# Reading a nanobody interface on an Azospirillum ribbon-helix-helix protein

The starting design is a nanobody that sits against a mostly helical face of its target, a ribbon-helix-helix domain-containing protein from Azospirillum. All structures and outcomes here are computed predictions, not measurements.

Target: MICRNIRVNGRRTSLRMEQDIWDAVDDVARRRCLSVTELVSEIDNQRGNAGLTAELRVYVLGYYRKVIDRLDSYGMTRAAMIRSSEHAAEHTTLQ

Starting nanobody: QVQLQESGGGLVQAGGSLRLSCAASGITLSKNLMAWYRQTPGKQRERIAIILRKGGTNYVDSVKGRFTISRDDAKNTMYLQMNSLIPEDTAVYYCNLHPIYGPPWDDFWGRGTQVTVSS

Co-folded model of the target and the binder:
């Protein structure tokens, strides 16, 4: 658990999260052209009852899942075409 | 369909003022993070001002104290008040919206409005 002091909506806030989560927050902020302060502040502005660190973990996971889903639709299309070829070849061989 | 439309650009003498507007349709500005960018030929777009959902703002140092970002929720419009303009402020100005929880590739831009500051 790594503690970082971040100014969240004008207030100094101490946040404690795993190093891998901080790496993800830093990466997502860069990809969105935001400072970490801006990203964390905007997540704080839009979270419901969840705690800020809990929402940050969910947010970065959701970010990467959306990217993966888009890449998977390309990859699943190619894999489905390959599997269809393999199933057709396998079926022909067994007959 | 989301559309952003800038207006208020033009030619102004150094020391003058302009107010840029960004009107939005198909999306509610007050629920989103919004920014102004500018671009001079041959350079990358530079984010110069940002306004967060609850009204927090940040500026690049070159415009602090001279430019003010704001929004009018009733008109679904964001503004950039530009005071004490200098020739270095000459650029195309773009409004930008990137929903914080939306897909990473959903980035909305206006067409841009030219601001030219003569000496």
């Amino acid at each position: 658990m790594i503690c970082r002091n971040i100014r969240v909506n004008g207030r100094r806030t101490s946040l404690r999260m795993e190093q891998d989560i901080w790496d993800a927050v830093d990466d997502v902020a860069r990809r969105r052209c935001l400072s970490v302060t801006e990203l964390v502040s905007e997540i704080d502005n839009q979270r419901g009852n969840a705690g800020l660190t809990a929402e940050l973990r969910v947010y970065v996971l959701g970010y990467y899942r959306k990217v993966i889903d888009r890449l998977d639709s390309y990859g699943m299309t190619r894999a489905a075409m390959i599997r269809s070829s393999e199933h057709a070849a396998e079926h022909t061989t067994l007959q | 369909q989301v559309q952003l439309q800038e207006s208020g650009g033009g030619l102004v003498q150094a020391g003058g003022s302009l107010r840029l507007s960004c009107a939005a349709s198909g999306i509610t500005l007050s629920k989103n993070l919004m920014a102004w960018y500018r671009q001079t030929p041959g350079k990358q777009r530079e984010r110069i001002a940002i306004i967060l959902r609850k009204g927090g703002t940040n500026y690049v140092d070159s415009v602090k104290g001279r430019f003010t970002i704001s929004r009018d929720d009733a008109k679904n419009t964001m503004y950039l008040q530009m005071n004490s303009l200098i020739p270095e402020d000459t650029a195309v100005y773009y409004c930008n919206l990137h929903p914080i929880y939306g897909p990473p590739w959903d980035d909305f831009w206006g067409r841009g409005t030219q601001v030219t500051v003569s000496s």

Numbering runs sequentially along each chain, without an antibody scheme. The binder's CDR3 loop lies across the target's Arg32, Tyr59, Tyr63 and Lys66. CDR1 and CDR2 meet the helix carrying the target's Glu38 and Glu42, and the binder's framework Arg47 forms a salt bridge with Glu38.

Every mutation is in the binder. Each mutant is built on, and compared with, the incumbent, the best design so far.

## CDR3 and the CDR2 flank

Do alanine in place of Pro99, leucine in place of Ile100 and leucine in place of Pro103 strengthen the predicted hold? Yes, and this mutant becomes the incumbent. Pro103 only grazes the target's Lys66, whereas leucine lies against Tyr63, Lys66, Val67 and Arg70. Ala99 keeps its backbone bond to the target's Arg32, while Leu100 gives up Arg32 and Leu39. Covering the ring and aliphatic side chains near position 103 plausibly helps, though no mutation is isolated.

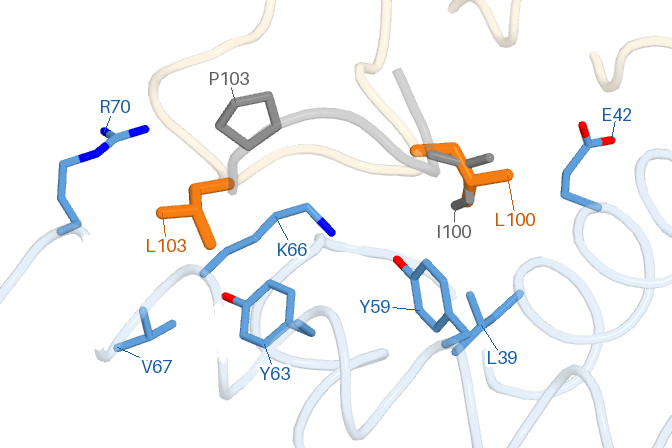
Leucines in place of Ile100 and Pro103 near the target's Tyr59, Tyr63 and Val67, with old side chains gray, new ones orange and target residues blue. These views use one predicted model apiece and draw its polar contacts as dashes; the text goes by what most predictions agree on, which may be fewer bonds.

Do leucine in place of Ile50, arginine in place of Leu52 and serine in place of Asp107 raise, lower or preserve predicted binding? They lower it sharply, leaving no reliable pose. In the incumbent, Leu52 rests on the target's Glu38 and Glu42, and Asp107 pairs with its Arg32. Arginine may be too bulky here despite its complementary charge.

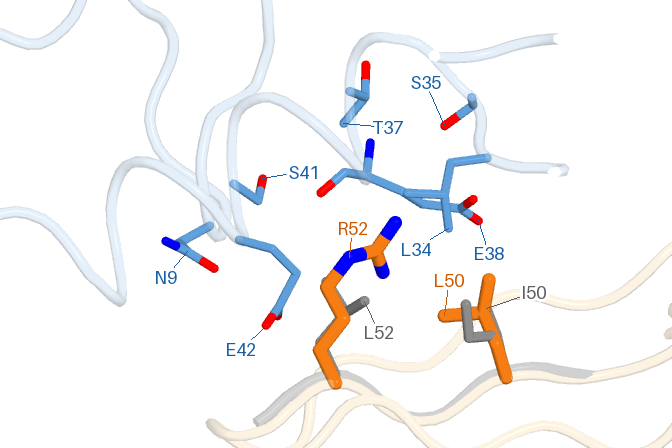
Arginine in place of Leu52 and leucine in place of Ile50, overlaid on the earlier pose near the target's Glu38 and Glu42.

How do isoleucine in place of Arg53 and alanine in place of Leu103 change predicted binding? They erode it severely, and the binder cannot be placed with confidence. Isoleucine cannot reproduce Arg53's side-chain hydrogen bond to the target's Gln46, and alanine is probably too short to cover the patch around its Val67.

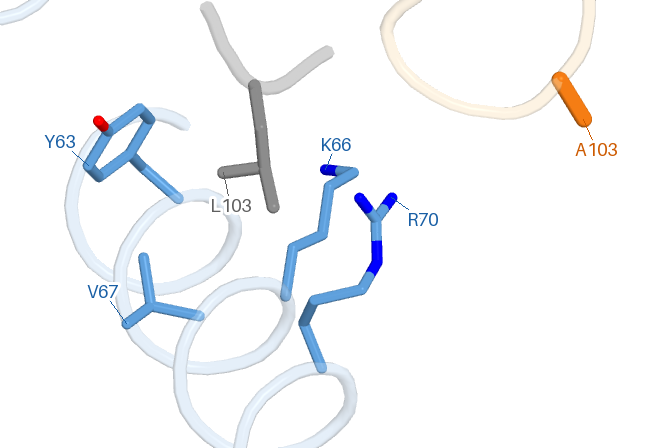
Alanine in place of Leu103, overlaid on the earlier pose near the target's Tyr63, Lys66, Val67 and Arg70.

Would histidine in place of Arg53 and serine in place of Asp106 leave predicted binding unaffected? No, it drops steeply, with no dependable pose. The mutant removes both the arginine lying along the target's Glu42 and Gln46 and the aspartate paired with its Arg70. Either could matter.

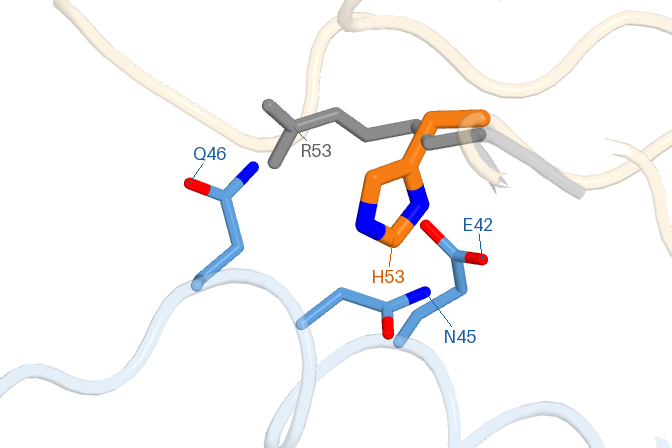
Histidine in place of Arg53, overlaid on the earlier pose near the target's Glu42, Asn45 and Gln46.

## Around the target's Glu38, Glu42 and Asn9

Do valine in place of Ile50 and threonine in place of Asn58 strengthen the predicted hold? No, it gets much weaker. Val50 touches the target's Glu38, and Thr58 preserves the hydrogen bond to it. The binder's Gly102 loses a backbone bond to the target's Arg32, but the contacts hardly explain so large a fall.

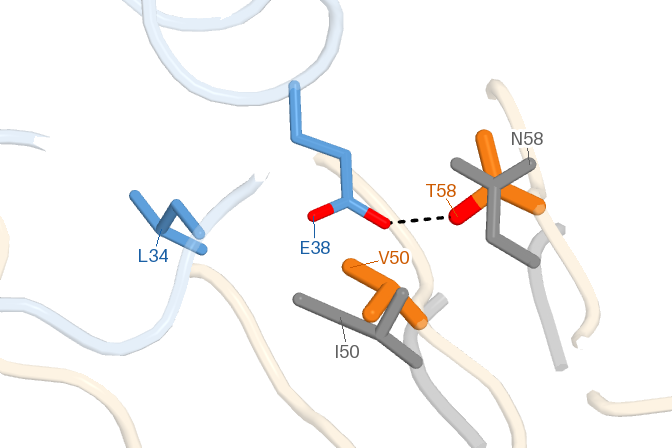
Threonine in place of Asn58 and valine in place of Ile50, beside the target's Leu34 and Glu38.

Do isoleucine in place of Leu33 and isoleucine in place of Gly56 raise, lower or preserve predicted binding? They raise it, and both carry forward. Ile33 stays against the target's Glu42 but leaves its Leu34. Ile56 reaches the target's Asn9, where glycine has no lasting contact, so a wider interface may be the benefit.

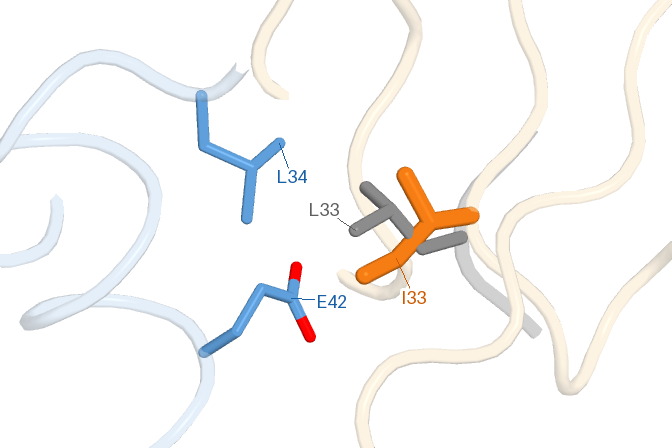
Isoleucine in place of Leu33, beside the target's Leu34 and Glu42.

How do aspartate in place of Leu52, lysine in place of Arg53 and threonine in place of Ile56 change predicted binding? They erode it badly, and no convincing pose emerges. Aspartate puts a negative charge where leucine meets the target's Glu38 and Glu42, so repulsion is a likely contributor.

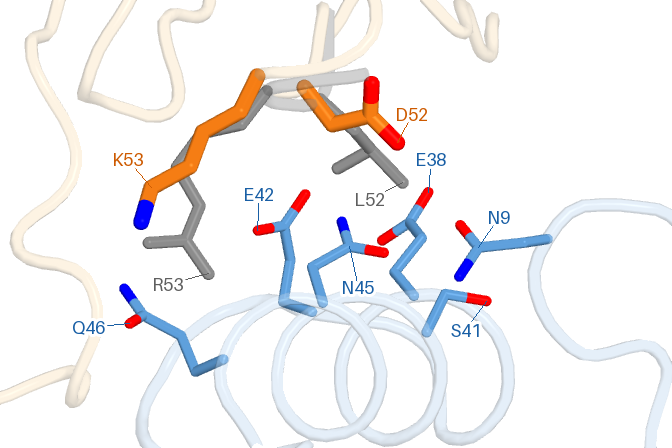
Lysine in place of Arg53 and aspartate in place of Leu52, overlaid on the earlier pose near the target's Glu38 and Glu42.

Would lysine in place of Arg53, arginine in place of Lys54 and serine in place of Gly102 leave predicted binding unaffected? No, it drops. Lys53 still touches the target's Glu42 but loses the salt bridge and the contact with Gln46. Arg54 keeps the hydrogen bond to the target's Asn45, while Ser102 lacks glycine's backbone bond to Arg32. Conserving charge does not guarantee the same contacts.

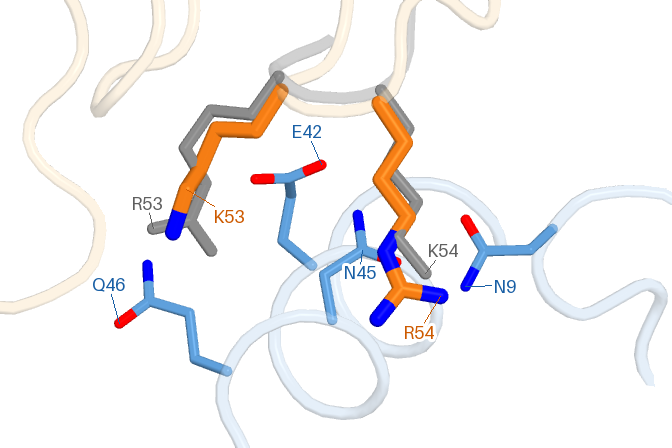
Lysine in place of Arg53 and arginine in place of Lys54, beside the target's Glu42, Asn45 and Gln46.

## The faces around the target's Tyr59 and Arg32

Do leucine in place of Ile56, aspartate in place of Leu100 and threonine in place of Asp107 strengthen the predicted hold? No, it weakens greatly. Leu56 still meets the target's Asn9, but Asp100 loses Glu42 and Tyr59, and Thr107 loses the salt bridge to Arg32. A carboxylate probably suits neither the nearby glutamate nor the aromatic surface.

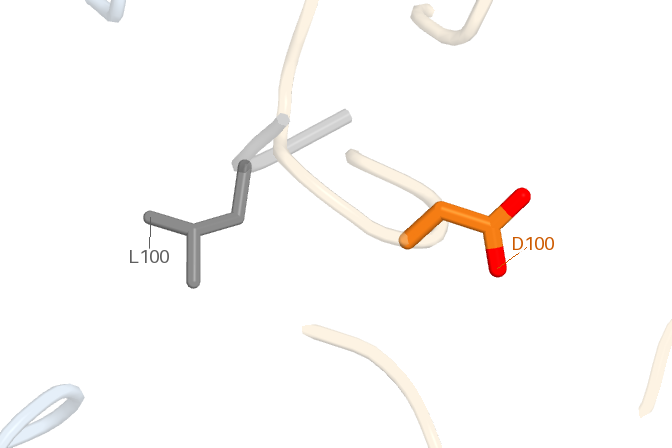
Aspartate in place of Leu100, with the old binder overlaid on the new pose and no target residue near enough to draw.

Do glycine in place of Leu103 and tyrosine in place of Pro104 raise, lower or preserve predicted binding? They lower it drastically, and the pose becomes uncertain. Glycine has no side chain to cover the target's Val67 patch. Replacing the proline that rests on the target's Arg32 and Tyr63 may also loosen the loop.

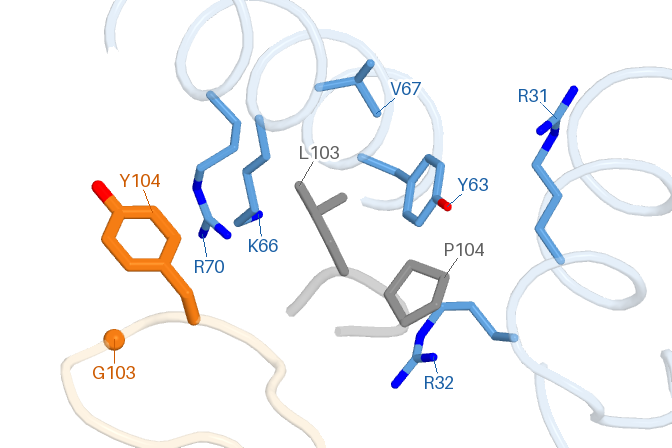
Tyrosine in place of Pro104 and glycine in place of Leu103, overlaid on the earlier pose near the target's Arg32, Tyr63 and Val67.

How do asparagine in place of Ile56 and serine in place of Gly102 change predicted binding? They erode it. Asn56 trades packing for a hydrogen bond with the target's Asn9, and Ser102 this time keeps the backbone bond to Arg32. The binder's Arg53 loses its bond to the target's Glu42 backbone, and its His98 leaves Leu34. A new hydrogen bond need not be a net gain.

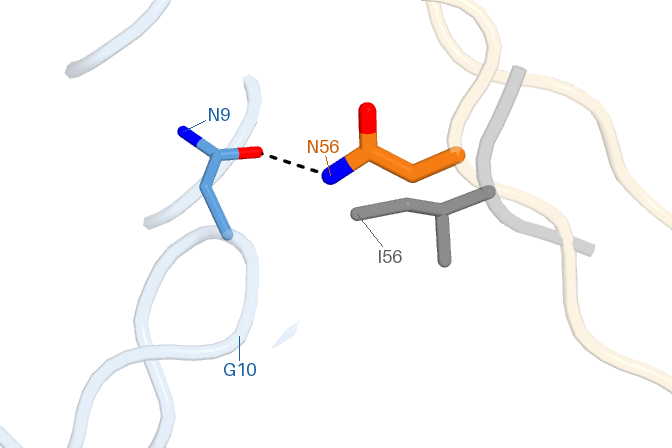
Asparagine in place of Ile56, beside the target's Asn9 and Gly10.

Would leucine in place of His98, serine in place of Gly102 and proline in place of Leu103 leave predicted binding unaffected? No, it plunges, without a trustworthy pose. Leucine cannot supply His98's side-chain hydrogen bond to the target's Arg32. Proline restores a residue that scarcely reaches the target in the starting design, again suggesting that position 103 needs length.

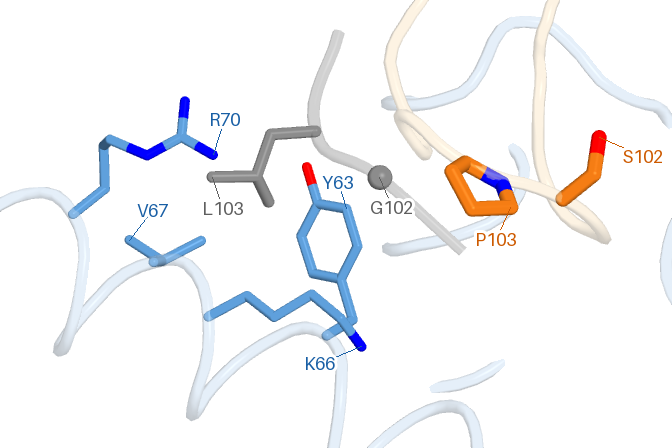
Proline in place of Leu103 and serine in place of Gly102, overlaid on the earlier pose near the target's Tyr63, Lys66 and Val67.

## Polar contacts across the three loops

Do isoleucine in place of Leu29 and threonine in place of Arg53 strengthen the predicted hold? Yes, and this mutant takes over as incumbent. Position 29 has no sustained target contact either way. Thr53 gives up arginine's salt bridge to the target's Glu42 and its contact with Gln46, but hydrogen-bonds to Glu42 through both backbone and side chain. A compact hydroxyl may fit better here, though Ile29 could contribute indirectly.

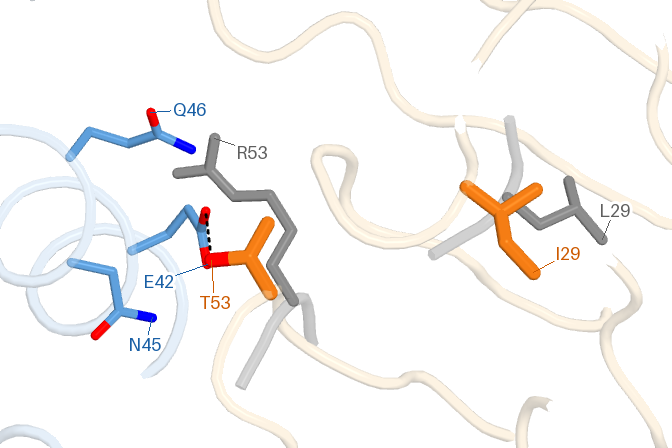
Threonine in place of Arg53, near the target's Glu42, Asn45 and Gln46, in a close-up that also covers isoleucine in place of Leu29.

Do proline in place of Ile56 and glutamine in place of Asp106 raise, lower or preserve predicted binding? They lower it. Pro56 still touches the target's Asn9, but neutral Gln106 loses the salt bridge to Arg70. The binder's Leu103 also lifts off the target's Tyr63, Lys66 and Val67, so that bridge may help seat CDR3.

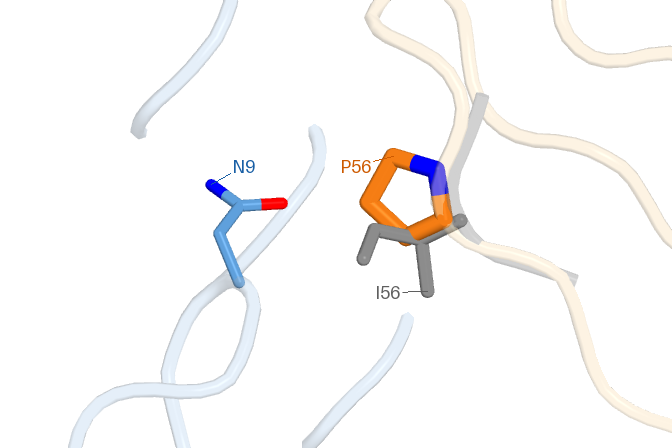
Proline in place of Ile56, beside the target's Asn9.

How do phenylalanine in place of Tyr101 and lysine in place of Gly102 change predicted binding? They erode it. Phe101 keeps the packing against the target's Ile43 and Tyr59 but loses the backbone bond to Lys66. Lys102 makes only glancing contact and brings positive charge near the target's Arg32 and Lys66, which may be unfavorable.

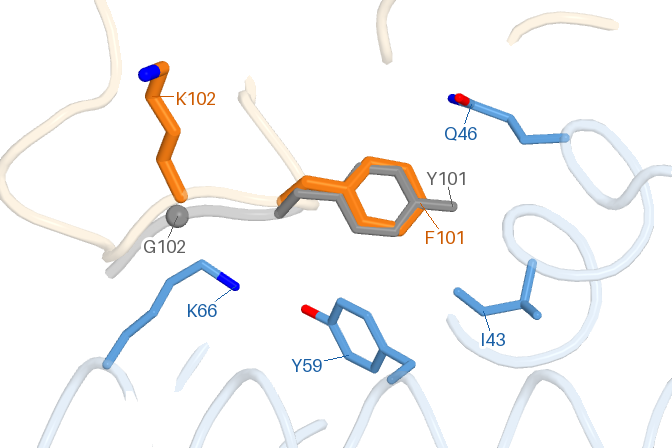
Phenylalanine in place of Tyr101 and lysine in place of Gly102, near the target's Ile43, Tyr59 and Lys66.

Would leucine in place of Ile56 and alanine in place of His98 leave predicted binding unaffected? No, it rises, and both mutations join the incumbent. Leu56 maintains contact with the target's Asn9. Ala98 surrenders histidine's hydrogen bond to the target's Arg32, and the binder's Asp107 loses its bridge there. However, the binder's Leu100 gains a backbone bond to Arg32 and packing against the target's Ile43 and Gln46. A smaller residue at 98 may let the loop settle closer.

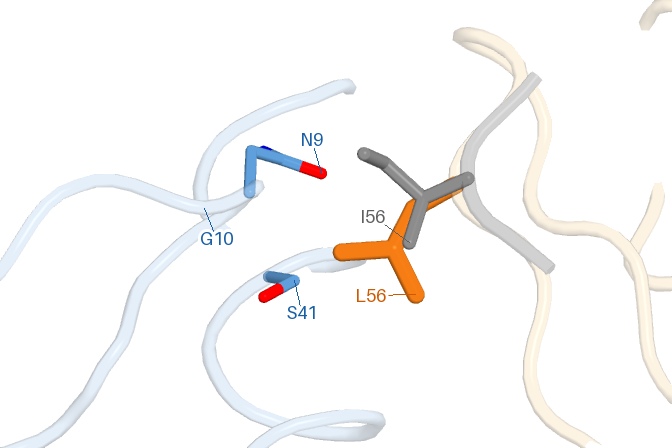
Leucine in place of Ile56, beside the target's Asn9, Gly10 and Ser41.

Do arginine in place of Lys31 and threonine in place of Ile33 strengthen the predicted hold? No, it weakens. Position 31 only brushes the target's Gln46 either way, and Thr33 adds hydrogen bonding to Glu42. The binder's Leu100, though, loses its backbone bond to the target's Arg32 and its contact with Gln46, which may outweigh the gains.

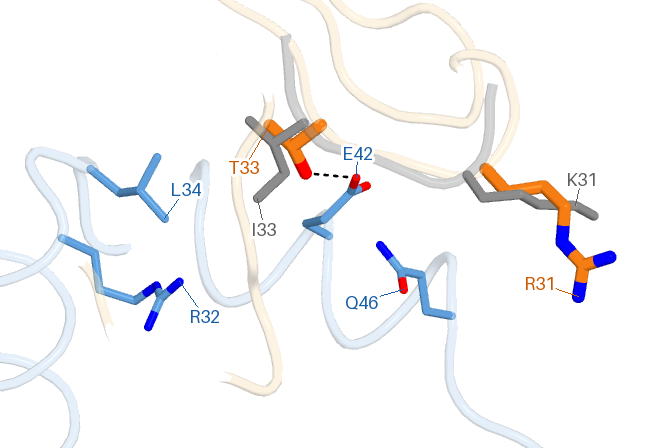
Threonine in place of Ile33 and arginine in place of Lys31, near the target's Glu42 and Gln46.

Do histidine in place of Leu52 and asparagine in place of Tyr101 raise, lower or preserve predicted binding? They lower it greatly. His52 hydrogen-bonds to the target's Glu42 but loses leucine's packing there and on Ser41. Asn101 gives up tyrosine's bonds to the target's Glu55 and Lys66 and only skims Tyr59, probably because it lacks the ring's reach.

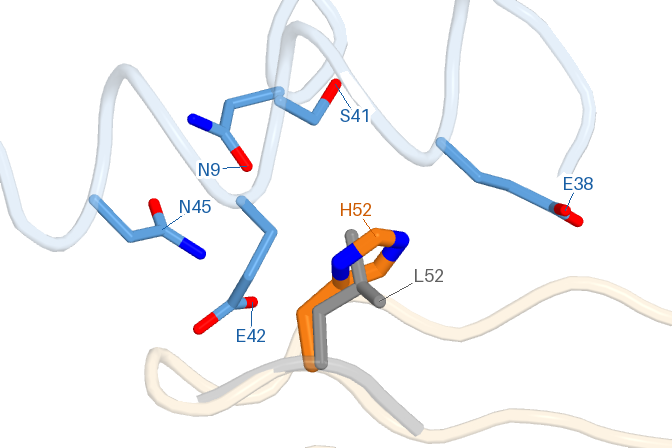
Histidine in place of Leu52, beside the target's Glu38, Ser41 and Glu42.

How do tyrosine in place of Ile33, lysine in place of Leu100 and methionine in place of Leu103 change predicted binding? They erode it heavily, and the pose moves. Tyr33 leaves the target's Glu42 for Arg32 and Leu34, Lys100 keeps only a backbone bond to Tyr59, and the binder's Arg47 loses its bridge to Glu38. Met103 preserves leucine's contacts, so the other mutations are likelier causes.

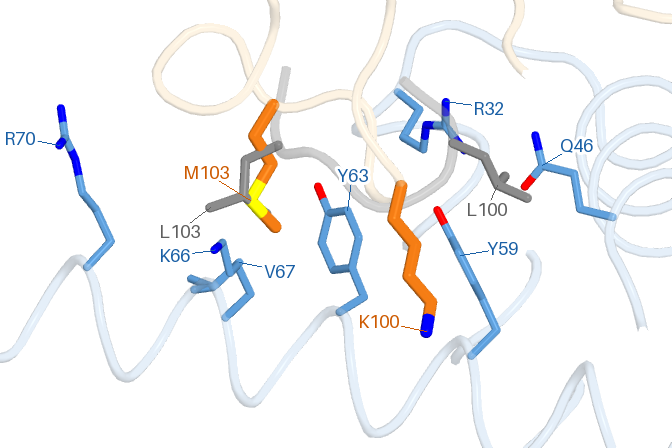
Lysine in place of Leu100 and methionine in place of Leu103, near the target's Tyr59, Tyr63 and Val67.

## The whole interface

The best design is the incumbent that introduces Leu56 and Ala98. It also carries Ile29, Ile33, Thr53, Ala99, Leu100 and Leu103. Its modelled interface is confident, and its predicted binding is far better than the starting design's.

Final nanobody: QVQLQESGGGLVQAGGSLRLSCAASGITISKNIMAWYRQTPGKQRERIAIILTKGLTNYVDSVKGRFTISRDDAKNTMYLQMNSLIPEDTAVYYCNLAALYGLPWDDFWGRGTQVTVSS

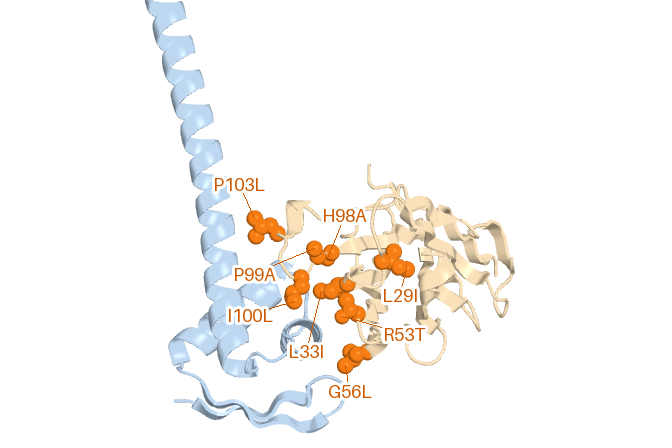
The final complex, with the target pale blue, the binder pale orange and side chains that differ from the start as orange spheres.

The mutations come in groups, so preferences at single positions remain inferences. In CDR3, the predictions favor Leu100 against the target's Ile43 and Tyr59, Tyr101 reaching its Glu55, and a long nonpolar side chain at 103 over its Tyr63, Lys66 and Val67. They also favor small residues at binder positions 98, 99 and 102, proline at 104, and Asp106 facing the target's Arg70.

Elsewhere, they favor binder Ile33, Leu52 and Thr53 around the target's Glu42, with leucine or isoleucine at 56 against its Asn9. Binder Arg47, Ile50 and Asn58 are best retained around the target's Glu38.

The predictions argue against charge at binder positions 52 and 100, short side chains at 101 and 103, and trading nonpolar packing for an extra hydrogen bond.